# Designing a minibinder for a DUF1877 family protein

The target is a DUF1877 family protein from the Terrabacteria group. Its binding site combines acidic residues, including Asp44, Glu53 and Glu118, with nonpolar ones such as Pro45, Leu68, Trp154 and Ile156.

Target sequence: MATLMDLVAGETRDIVLAVSVDDVAGLSDPGRFVAHLPLGAGLDPTWLDLFSEACRIVTGSMEPPDFLDARRELDGGADLGERTIERVDRVWVEAVARVSDREVDRVAGRWIDLLDDEFGELPREEKPWIRELAGDLVTFARSARSAPDVLFAWSI

Starting binder, 68 residues with two helices: EPHFGNWDDFAQYVQEEIAEAKREFAAAAGDDDDDEEEAALRRYIKDAKDRNLDIYVANRRARRRARR

Folding the sequences together gives this model.
Amino acid sequence: MATLMDLVAGETRDIVLAVSVDDVAGLSDPGRFVAHLPLGAGLDPTWLDLFSEACRIVTGSMEPPDFLDARRELDGGADLGERTIERVDRVWVEAVARVSDREVDRVAGRWIDLLDDEFGELPREEKPWIRELAGDLVTFARSARSAPDVLFAWSI
Amino acid sequence: EPHFGNWDDFAQYVQEEIAEAKREFAAAAGDDDDDEEEAALRRYIKDAKDRNLDIYVANRRARRRARR
């Protein structure tokens, strides 16, 4: 079973419903949700902590906090299915959104350095993908500023 | 208390815990379709995922600090 992770920006209840019924195509519908970033199968979510650290290093800021510390439990109790759905604290979203276009390449480079240190040197062919994902995270955060909520959905 | 060296070890451990809980639920279920027992199973699964993720994150952070 592959690990699945998604960031979705939009109305809380609409996101929860779409995730709960596994409406994958619907998550990307711009008429329903402000933004969607599929993080893919097999991503270790501590990569997002390293991304957060890269942002702090490049911008010289104390924000964003590590991503996994910025997750908040949704009101209303237990999950409806095998996916866990959590709120992403606005502090994280705003700080990532403030990364400038001039800084994005430096964030991506620092993120790759942190990943190399943590997991051993990454294959060179994966580094362009990581740079693209860094840009996608910043773009997602900028779009998500206008949304009522930002949720992180993950499953094992 | 488990120690997870990588994400795959974490994921396998949690999947096995979930599978065992589902087997125990199925074996204990009578003819009765009990919504409360199913809700309890779902809560247990969520708690197992959350608890073990916290352990994994703590393991990664401790390893990262030791390397500095």

All structures and binding outcomes here are computed, not measured. Each step makes one or two substitutions in the baseline, the best binder so far, and is compared with it.

## 1. Arg64 to Phe

Binder Arg64, in helix 2, contacts target Leu50 and forms a salt bridge with Glu53. How does Phe compare?

Prediction: The variant is predicted to bind worse. Phe touches target Leu50 and Glu118, but the Glu53 bridge disappears, as does binder Arg67's bridge to Glu118. Charge pairing probably matters more here than nonpolar contact.

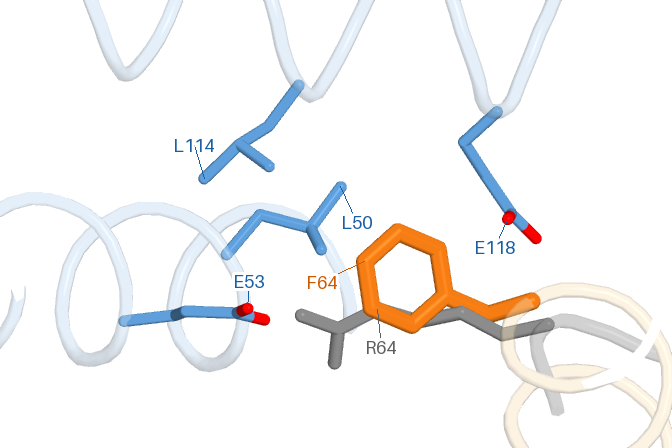
Arg64 to Phe near target Leu50, Glu53 and Glu118, with the old side chain gray, the new one orange and target residues blue. Only one of the repeated predictions is pictured each time, with dashes for its possible hydrogen bonds; a bond that most other predictions lack is treated as absent in the text.

## 2. Tyr56 to Asn, Arg60 to Val

In helix 2, binder Tyr56 hydrogen-bonds to target Asp44 and touches Thr46, while binder Arg60 bridges to target Glu118 and lies against Thr46 and Phe119. What follows from shortening both?

Prediction: The predicted effect is strongly negative, and no reliable complex emerges. Lost reach or charge could be responsible.

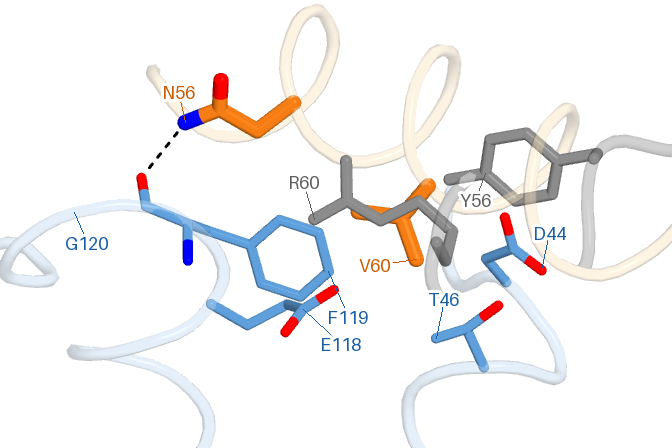
Tyr56 to Asn and Arg60 to Val near target Asp44, Thr46 and Glu118.

## 3. Trp7 to Lys, Leu53 to Val

Binder Trp7, in helix 1, hydrogen-bonds to target Thr3 and touches Met5, Asp44 and Pro45. Binder Leu53, in helix 2, meets target Trp154. How do Lys and Val fare?

Prediction: Binding is predicted to be far worse, with the binder's placement uncertain. Both substitutions reduce nonpolar surface, but their effects cannot be separated.

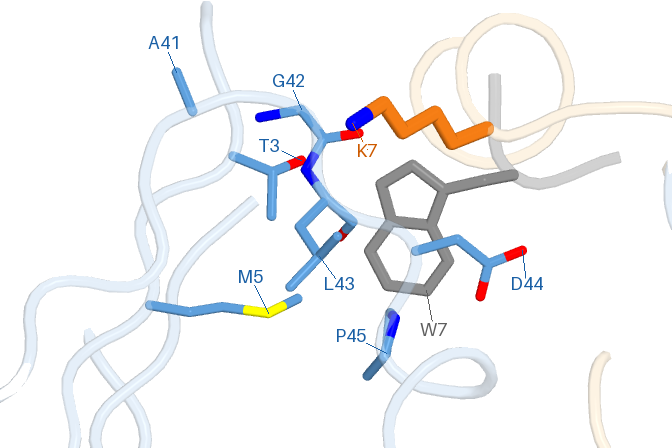
Trp7 to Lys, overlaid on the baseline pose, near target Thr3, Asp44 and Pro45.

## 4. Phe10 to His, Gln15 to Tyr

Both helix 1 residues touch target Ile156, and binder Gln15 also hydrogen-bonds to the target backbone at Met1 and Ile156. What does this pair do?

Prediction: It is expected to hurt badly, leaving no dependable pose. His may be too polar here, or Tyr too bulky.

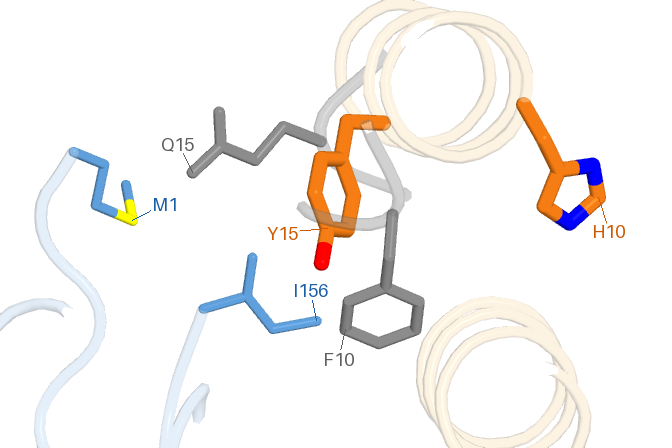
Phe10 to His and Gln15 to Tyr, overlaid on the baseline pose, near target Met1 and Ile156.

## 5. Arg60 to Asp, Arg64 to Glu

These binder arginines pair with target Glu118 and Glu53, respectively. What happens when their charges are reversed?

Prediction: The reversal is predicted to be highly deleterious, and the binder finds no convincing position. The acidic target surface probably repels the new carboxylates.

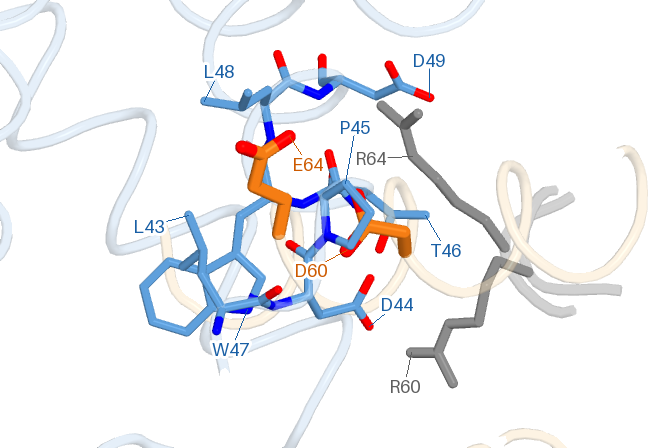
Arg60 to Asp and Arg64 to Glu, overlaid on the baseline pose, with target residues Leu43 through Asp49.

## 6. Leu53 to Thr, Asp54 to Ser

Binder Leu53 rests against target Trp154, while neighboring Asp54 only grazes target Arg71. What is the effect of two small hydroxyl side chains?

Prediction: The variant is predicted to bind much worse and lacks a trustworthy pose. As in step 3, shrinking Leu53 may cost nonpolar packing, though neither step isolates it.

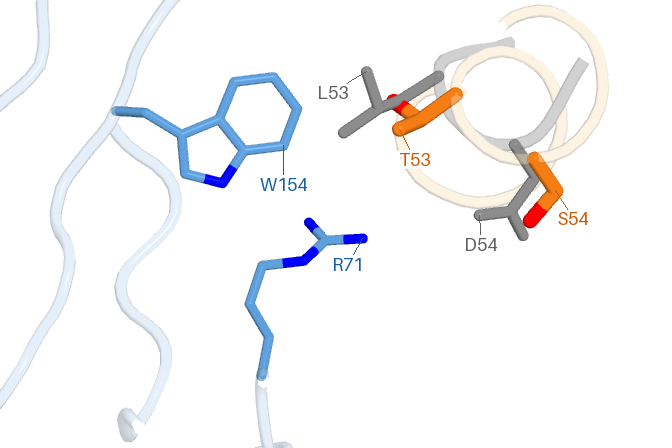
Leu53 to Thr and Asp54 to Ser near target Arg71 and Trp154.

## 7. Ala58 to Arg

Binder Ala58, in helix 2, has no lasting contact with the target. Does Arg make a difference?

Prediction: The substitution is expected to help and enters the baseline. Arg58 makes no lasting contact either, and binder Arg64 loses touch with target Leu50, so contacts do not explain the gain. Long-range attraction to the acidic target is one possibility.

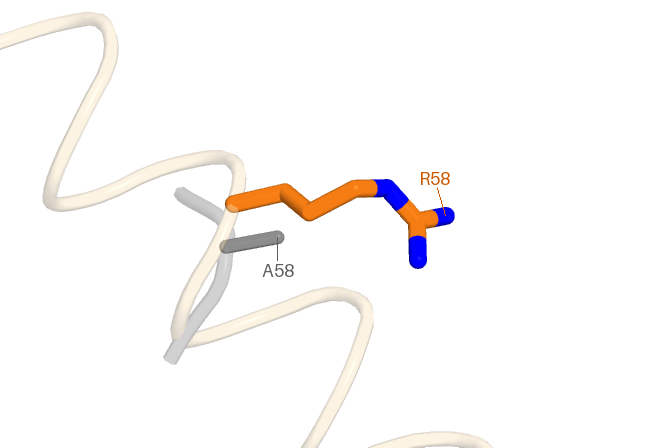
Ala58 to Arg, with no target residue close enough to draw.

## 8. Lys49 to Pro

Binder Lys49, in helix 2, hydrogen-bonds to target Thr84 and the Gly81 backbone, and touches Trp154. How does Pro fare?

Prediction: The predicted effect is sharply negative, with no credible docking. Pro cannot donate those hydrogen bonds and probably distorts the helix.

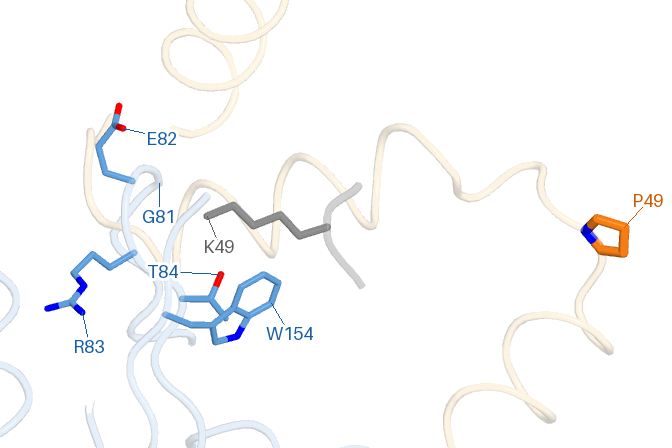
Lys49 to Pro, overlaid on the baseline pose, near target Gly81, Thr84 and Trp154.

## 9. Arg43 to Asn

In the current baseline, binder Arg43 forms a salt bridge from helix 2 to target Glu73. What does Asn do there?

Prediction: The binder is predicted to bind worse. Asn holds no steady target contact, probably because it is short and uncharged.

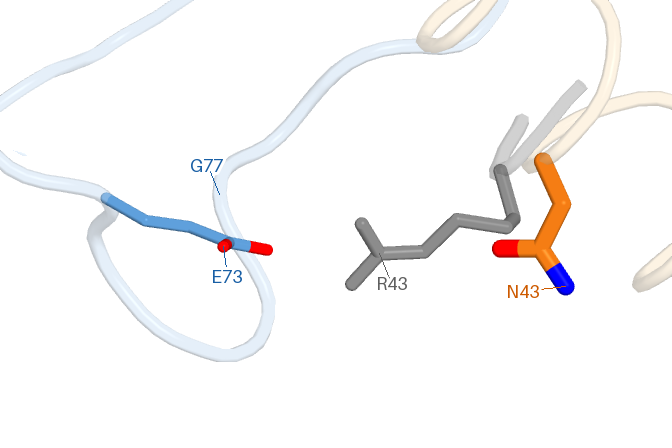
Arg43 to Asn near target Glu73 and Gly77.

## 10. Trp7 to Gln, Val57 to Met

Binder Trp7 hydrogen-bonds to target Thr3 and touches Asp44, Pro45 and Trp154. Binder Val57, in helix 2, brushes target Leu68. How does this combination perform?

Prediction: It is predicted to be severely deleterious. With no reliable pose, contacts cannot show whether one substitution or the pairing is responsible.

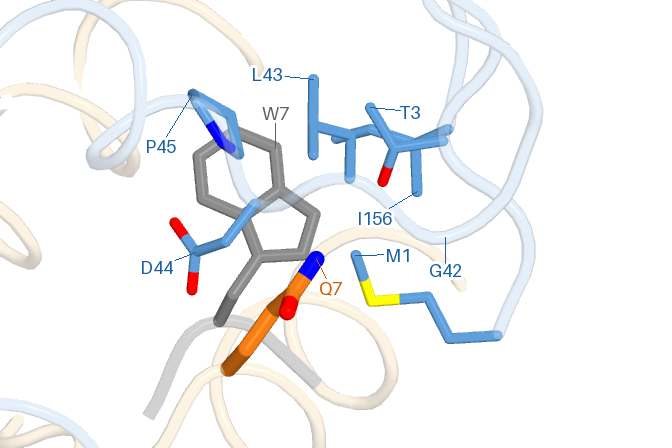
Trp7 to Gln near target Thr3, Asp44 and Pro45.

## 11. Arg43 to Leu

Binder Arg43 still pairs with target Glu73. How does a nonpolar replacement compare?

Prediction: Leu is expected to hurt. Like Asn, it keeps no stable target contact, which suggests that Arg's charge and reach both suit this position.

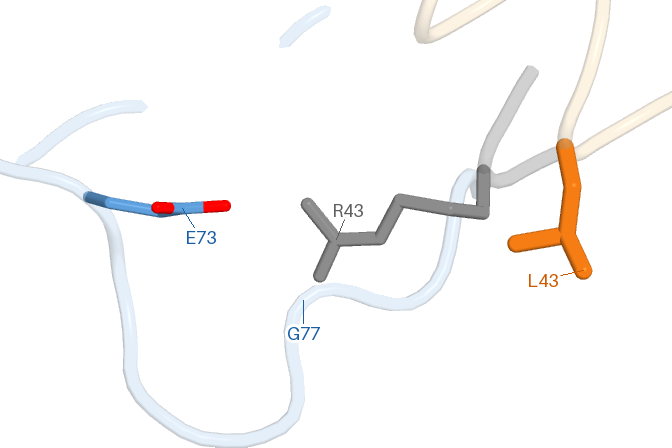
Arg43 to Leu near target Glu73 and Gly77.

## 12. Ala11 to Val, Asp50 to Ile

Binder Ala11, in helix 1, scarcely reaches target Ile156. Binder Asp50, in helix 2, sits near the like-charged target Glu86. What do two branched nonpolar residues do?

Prediction: The predicted effect is positive, and both join the baseline. Val11 packs against target Ile156, and Ile50 against target Thr84 and Glu86. Binder Asp54 gains a bridge to target Arg71, while binder Trp7 loses its hydrogen bond. Added packing and relieved repulsion may both contribute.

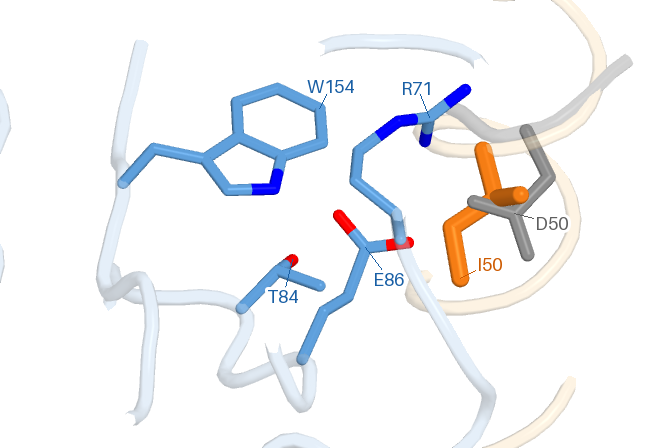
Asp50 to Ile near target Arg71, Thr84 and Glu86.

## 13. Gln15 to Arg, Val57 to Met

Binder Gln15 now only skims target Ile156, and binder Val57 contacts target Leu68. What comes of lengthening both?

Prediction: This variant is predicted to bind better and becomes the baseline. Arg15 lies against target Ile156, Met57 spans target Pro45 and Leu68, and binder Leu53 also reaches Pro45. Fuller packing is a plausible cause, though neither substitution can be credited alone.

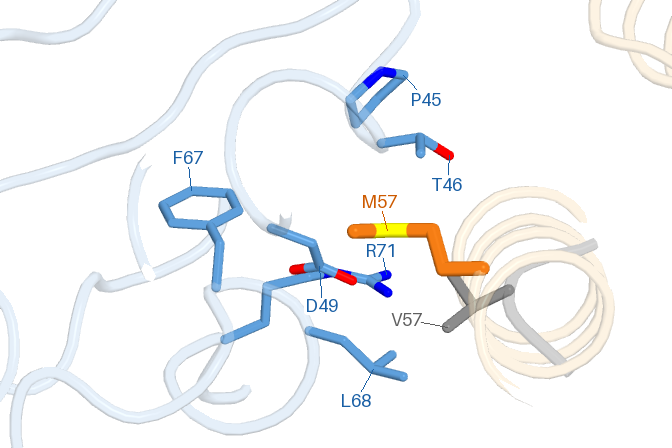
Val57 to Met near target Pro45, Leu68 and Arg71.

## 14. Phe25 to Tyr, Asp54 to Asn

Binder Phe25, in helix 1, makes no persistent target contact, and binder Asp54 now touches target Leu68. What changes with Tyr and Asn?

Prediction: The pair is predicted to be roughly neutral, so the baseline stands. Tyr25 stays off the interface, while Asn54 keeps target Leu68 and hydrogen-bonds to Arg71. Losses elsewhere, including binder Ile50's backbone hydrogen bond to Arg71, may offset that gain.

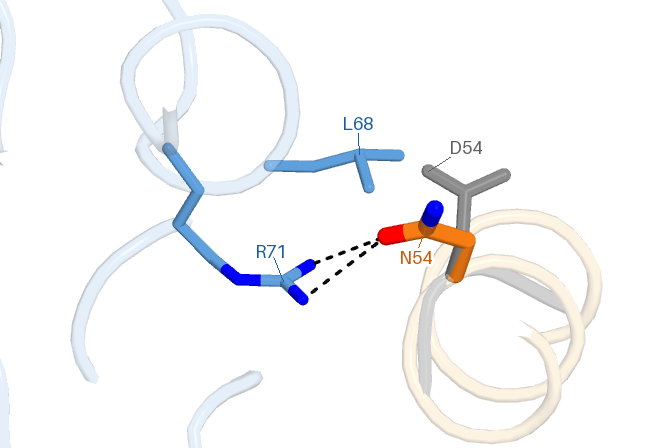
Asp54 to Asn near target Leu68 and Arg71.

## 15. Lys49 to Phe, Leu53 to Phe

Binder Lys49 hydrogen-bonds to the target Gly81 backbone and touches Trp154. Binder Leu53 sits among target Pro45, Arg71 and Trp154. How do two aromatic rings fare?

Prediction: They are expected to hurt greatly, and the modeled pose becomes unreliable. Crowding around target Trp154 or the lost hydrogen bond could explain this.

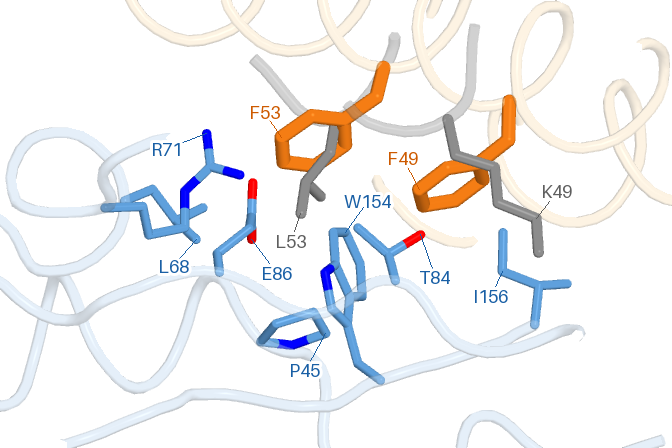
Lys49 to Phe and Leu53 to Phe near target Pro45, Arg71 and Trp154.

## 16. Trp7 to Gln

Binder Trp7 now contacts target Met5, Asp44 and Pro45. What does Gln do on its own?

Prediction: Predicted binding is about the same, and Trp stays. Gln hydrogen-bonds to target Thr3 and the Leu43 backbone and still touches Asp44, apparently compensating for lost ring contacts. With Met57 already present, this recreates the pair from step 10, so the surrounding sequence seems to matter.

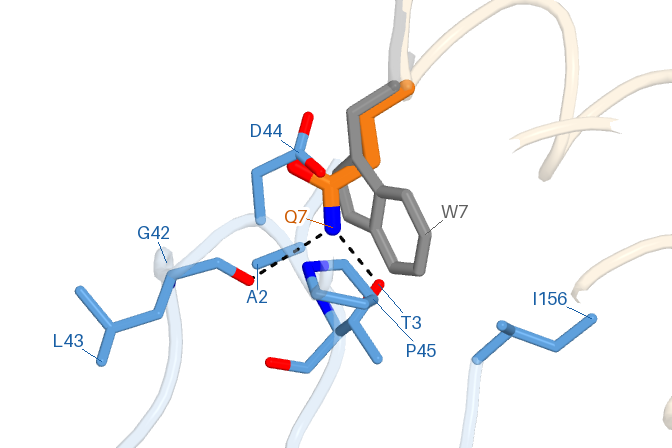
Trp7 to Gln near target Thr3, Leu43 and Asp44.

## 17. Val11 to Ala, Arg60 to Tyr

Binder Val11 contacts target Ile156. Binder Arg60 binds both the side chain and backbone of target Glu118 and touches Thr46 and Phe119. What is the effect of replacing both?

Prediction: Much worse binding is predicted, without a well-defined complex. Earlier baselines docked with Ala11, so losing Arg60 is the likelier cause, though it is not isolated.

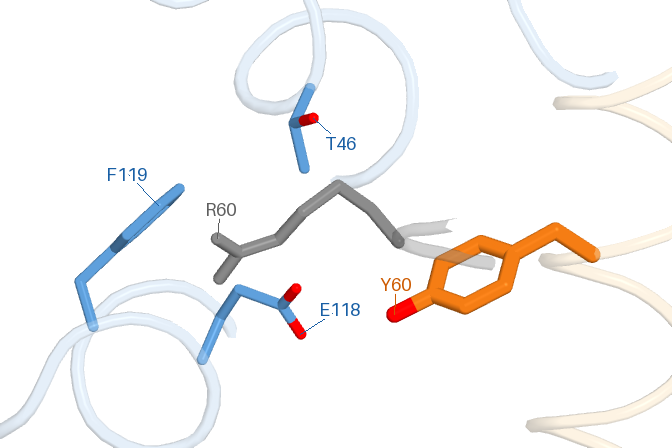
Arg60 to Tyr, overlaid on the baseline pose, near target Thr46, Glu118 and Phe119.

## 18. Arg51 to Asp, Arg58 to Ala

In helix 2, binder Arg51 has no regular target contact, while binder Arg58 now touches target Leu68. How does this pair compare?

Prediction: The predicted effect is strongly negative. The binder shifts, neither new residue holds a target contact, and binder Leu53 leaves target Pro45. Reduced positive charge may weaken attraction to the target, consistent with step 7.

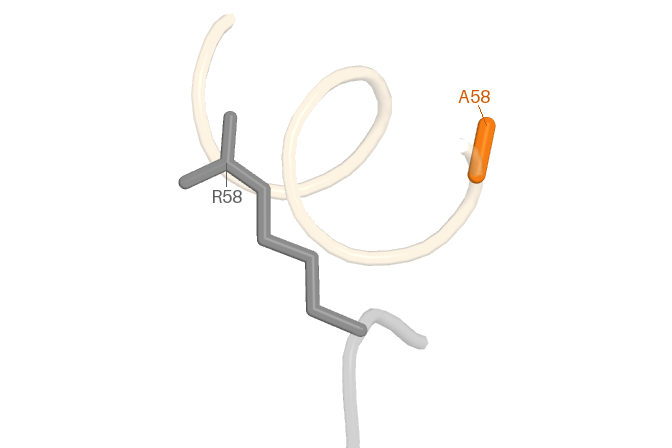
Arg58 to Ala, with the baseline overlaid on the new pose and no target residue close enough to draw.

## 19. Phe10 to Ile, Tyr56 to Lys

Binder Phe10 now lightly touches target Ile156, and binder Tyr56 packs against and hydrogen-bonds to target Asp44. What follows from replacing both rings?

Prediction: The pair is predicted to be very deleterious, giving no dependable placement. Lys may not reproduce Tyr's fit despite complementing Asp44's charge, but Ile10 could also be responsible.

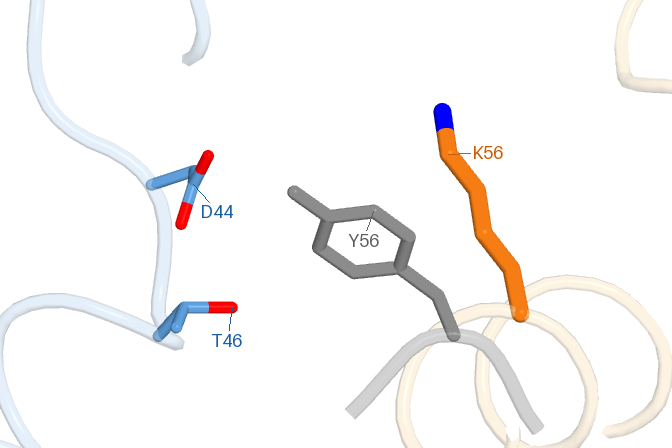
Tyr56 to Lys near target Asp44 and Thr46.

## The best design

The step 13 binder is the overall best, carrying Ala11 to Val, Gln15 to Arg, Asp50 to Ile, Val57 to Met and Ala58 to Arg. It is predicted to bind far better than the start, with a confidently modeled interface.

Final sequence: EPHFGNWDDFVQYVREEIAEAKREFAAAAGDDDDDEEEAALRRYIKDAKIRNLDIYMRNRRARRRARR

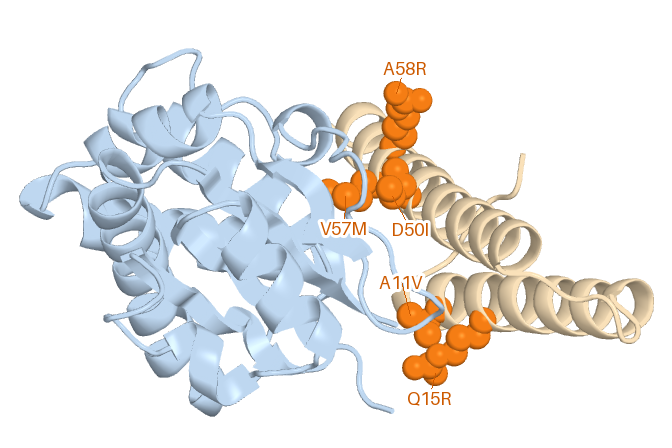
The final complex, with the target pale blue, the binder pale orange and side chains that differ from the start as orange spheres.

## What this target wants

The predictions favor a nonpolar center on helix 2: binder Ile50 against target Thr84 and Glu86, Leu53 against target Pro45 and Trp154, and Met57 against target Pro45 and Leu68. Binder Lys49 and Tyr56 add hydrogen bonds to target Gly81 and Asp44. On helix 1, Val11, Val14 and Arg15 cover target Ile156, while position 7 accepts Trp or Gln in this design.

They also favor long, positive side chains. Binder arginines 60, 61, 64, 67 and 68 pair with the target's acidic cluster of Glu53, Asp66, Asp69 and Glu118. Arg is preferred at binder positions 43 and 58 too, although neither forms a salt bridge in the final model.

The predictions argue against removing these positive charges, adding acids that face the target's acids, or putting Pro at binder position 49. Replacing binder Phe10, Leu53, Tyr56 or Arg60 also looks risky, though that evidence comes only from paired substitutions.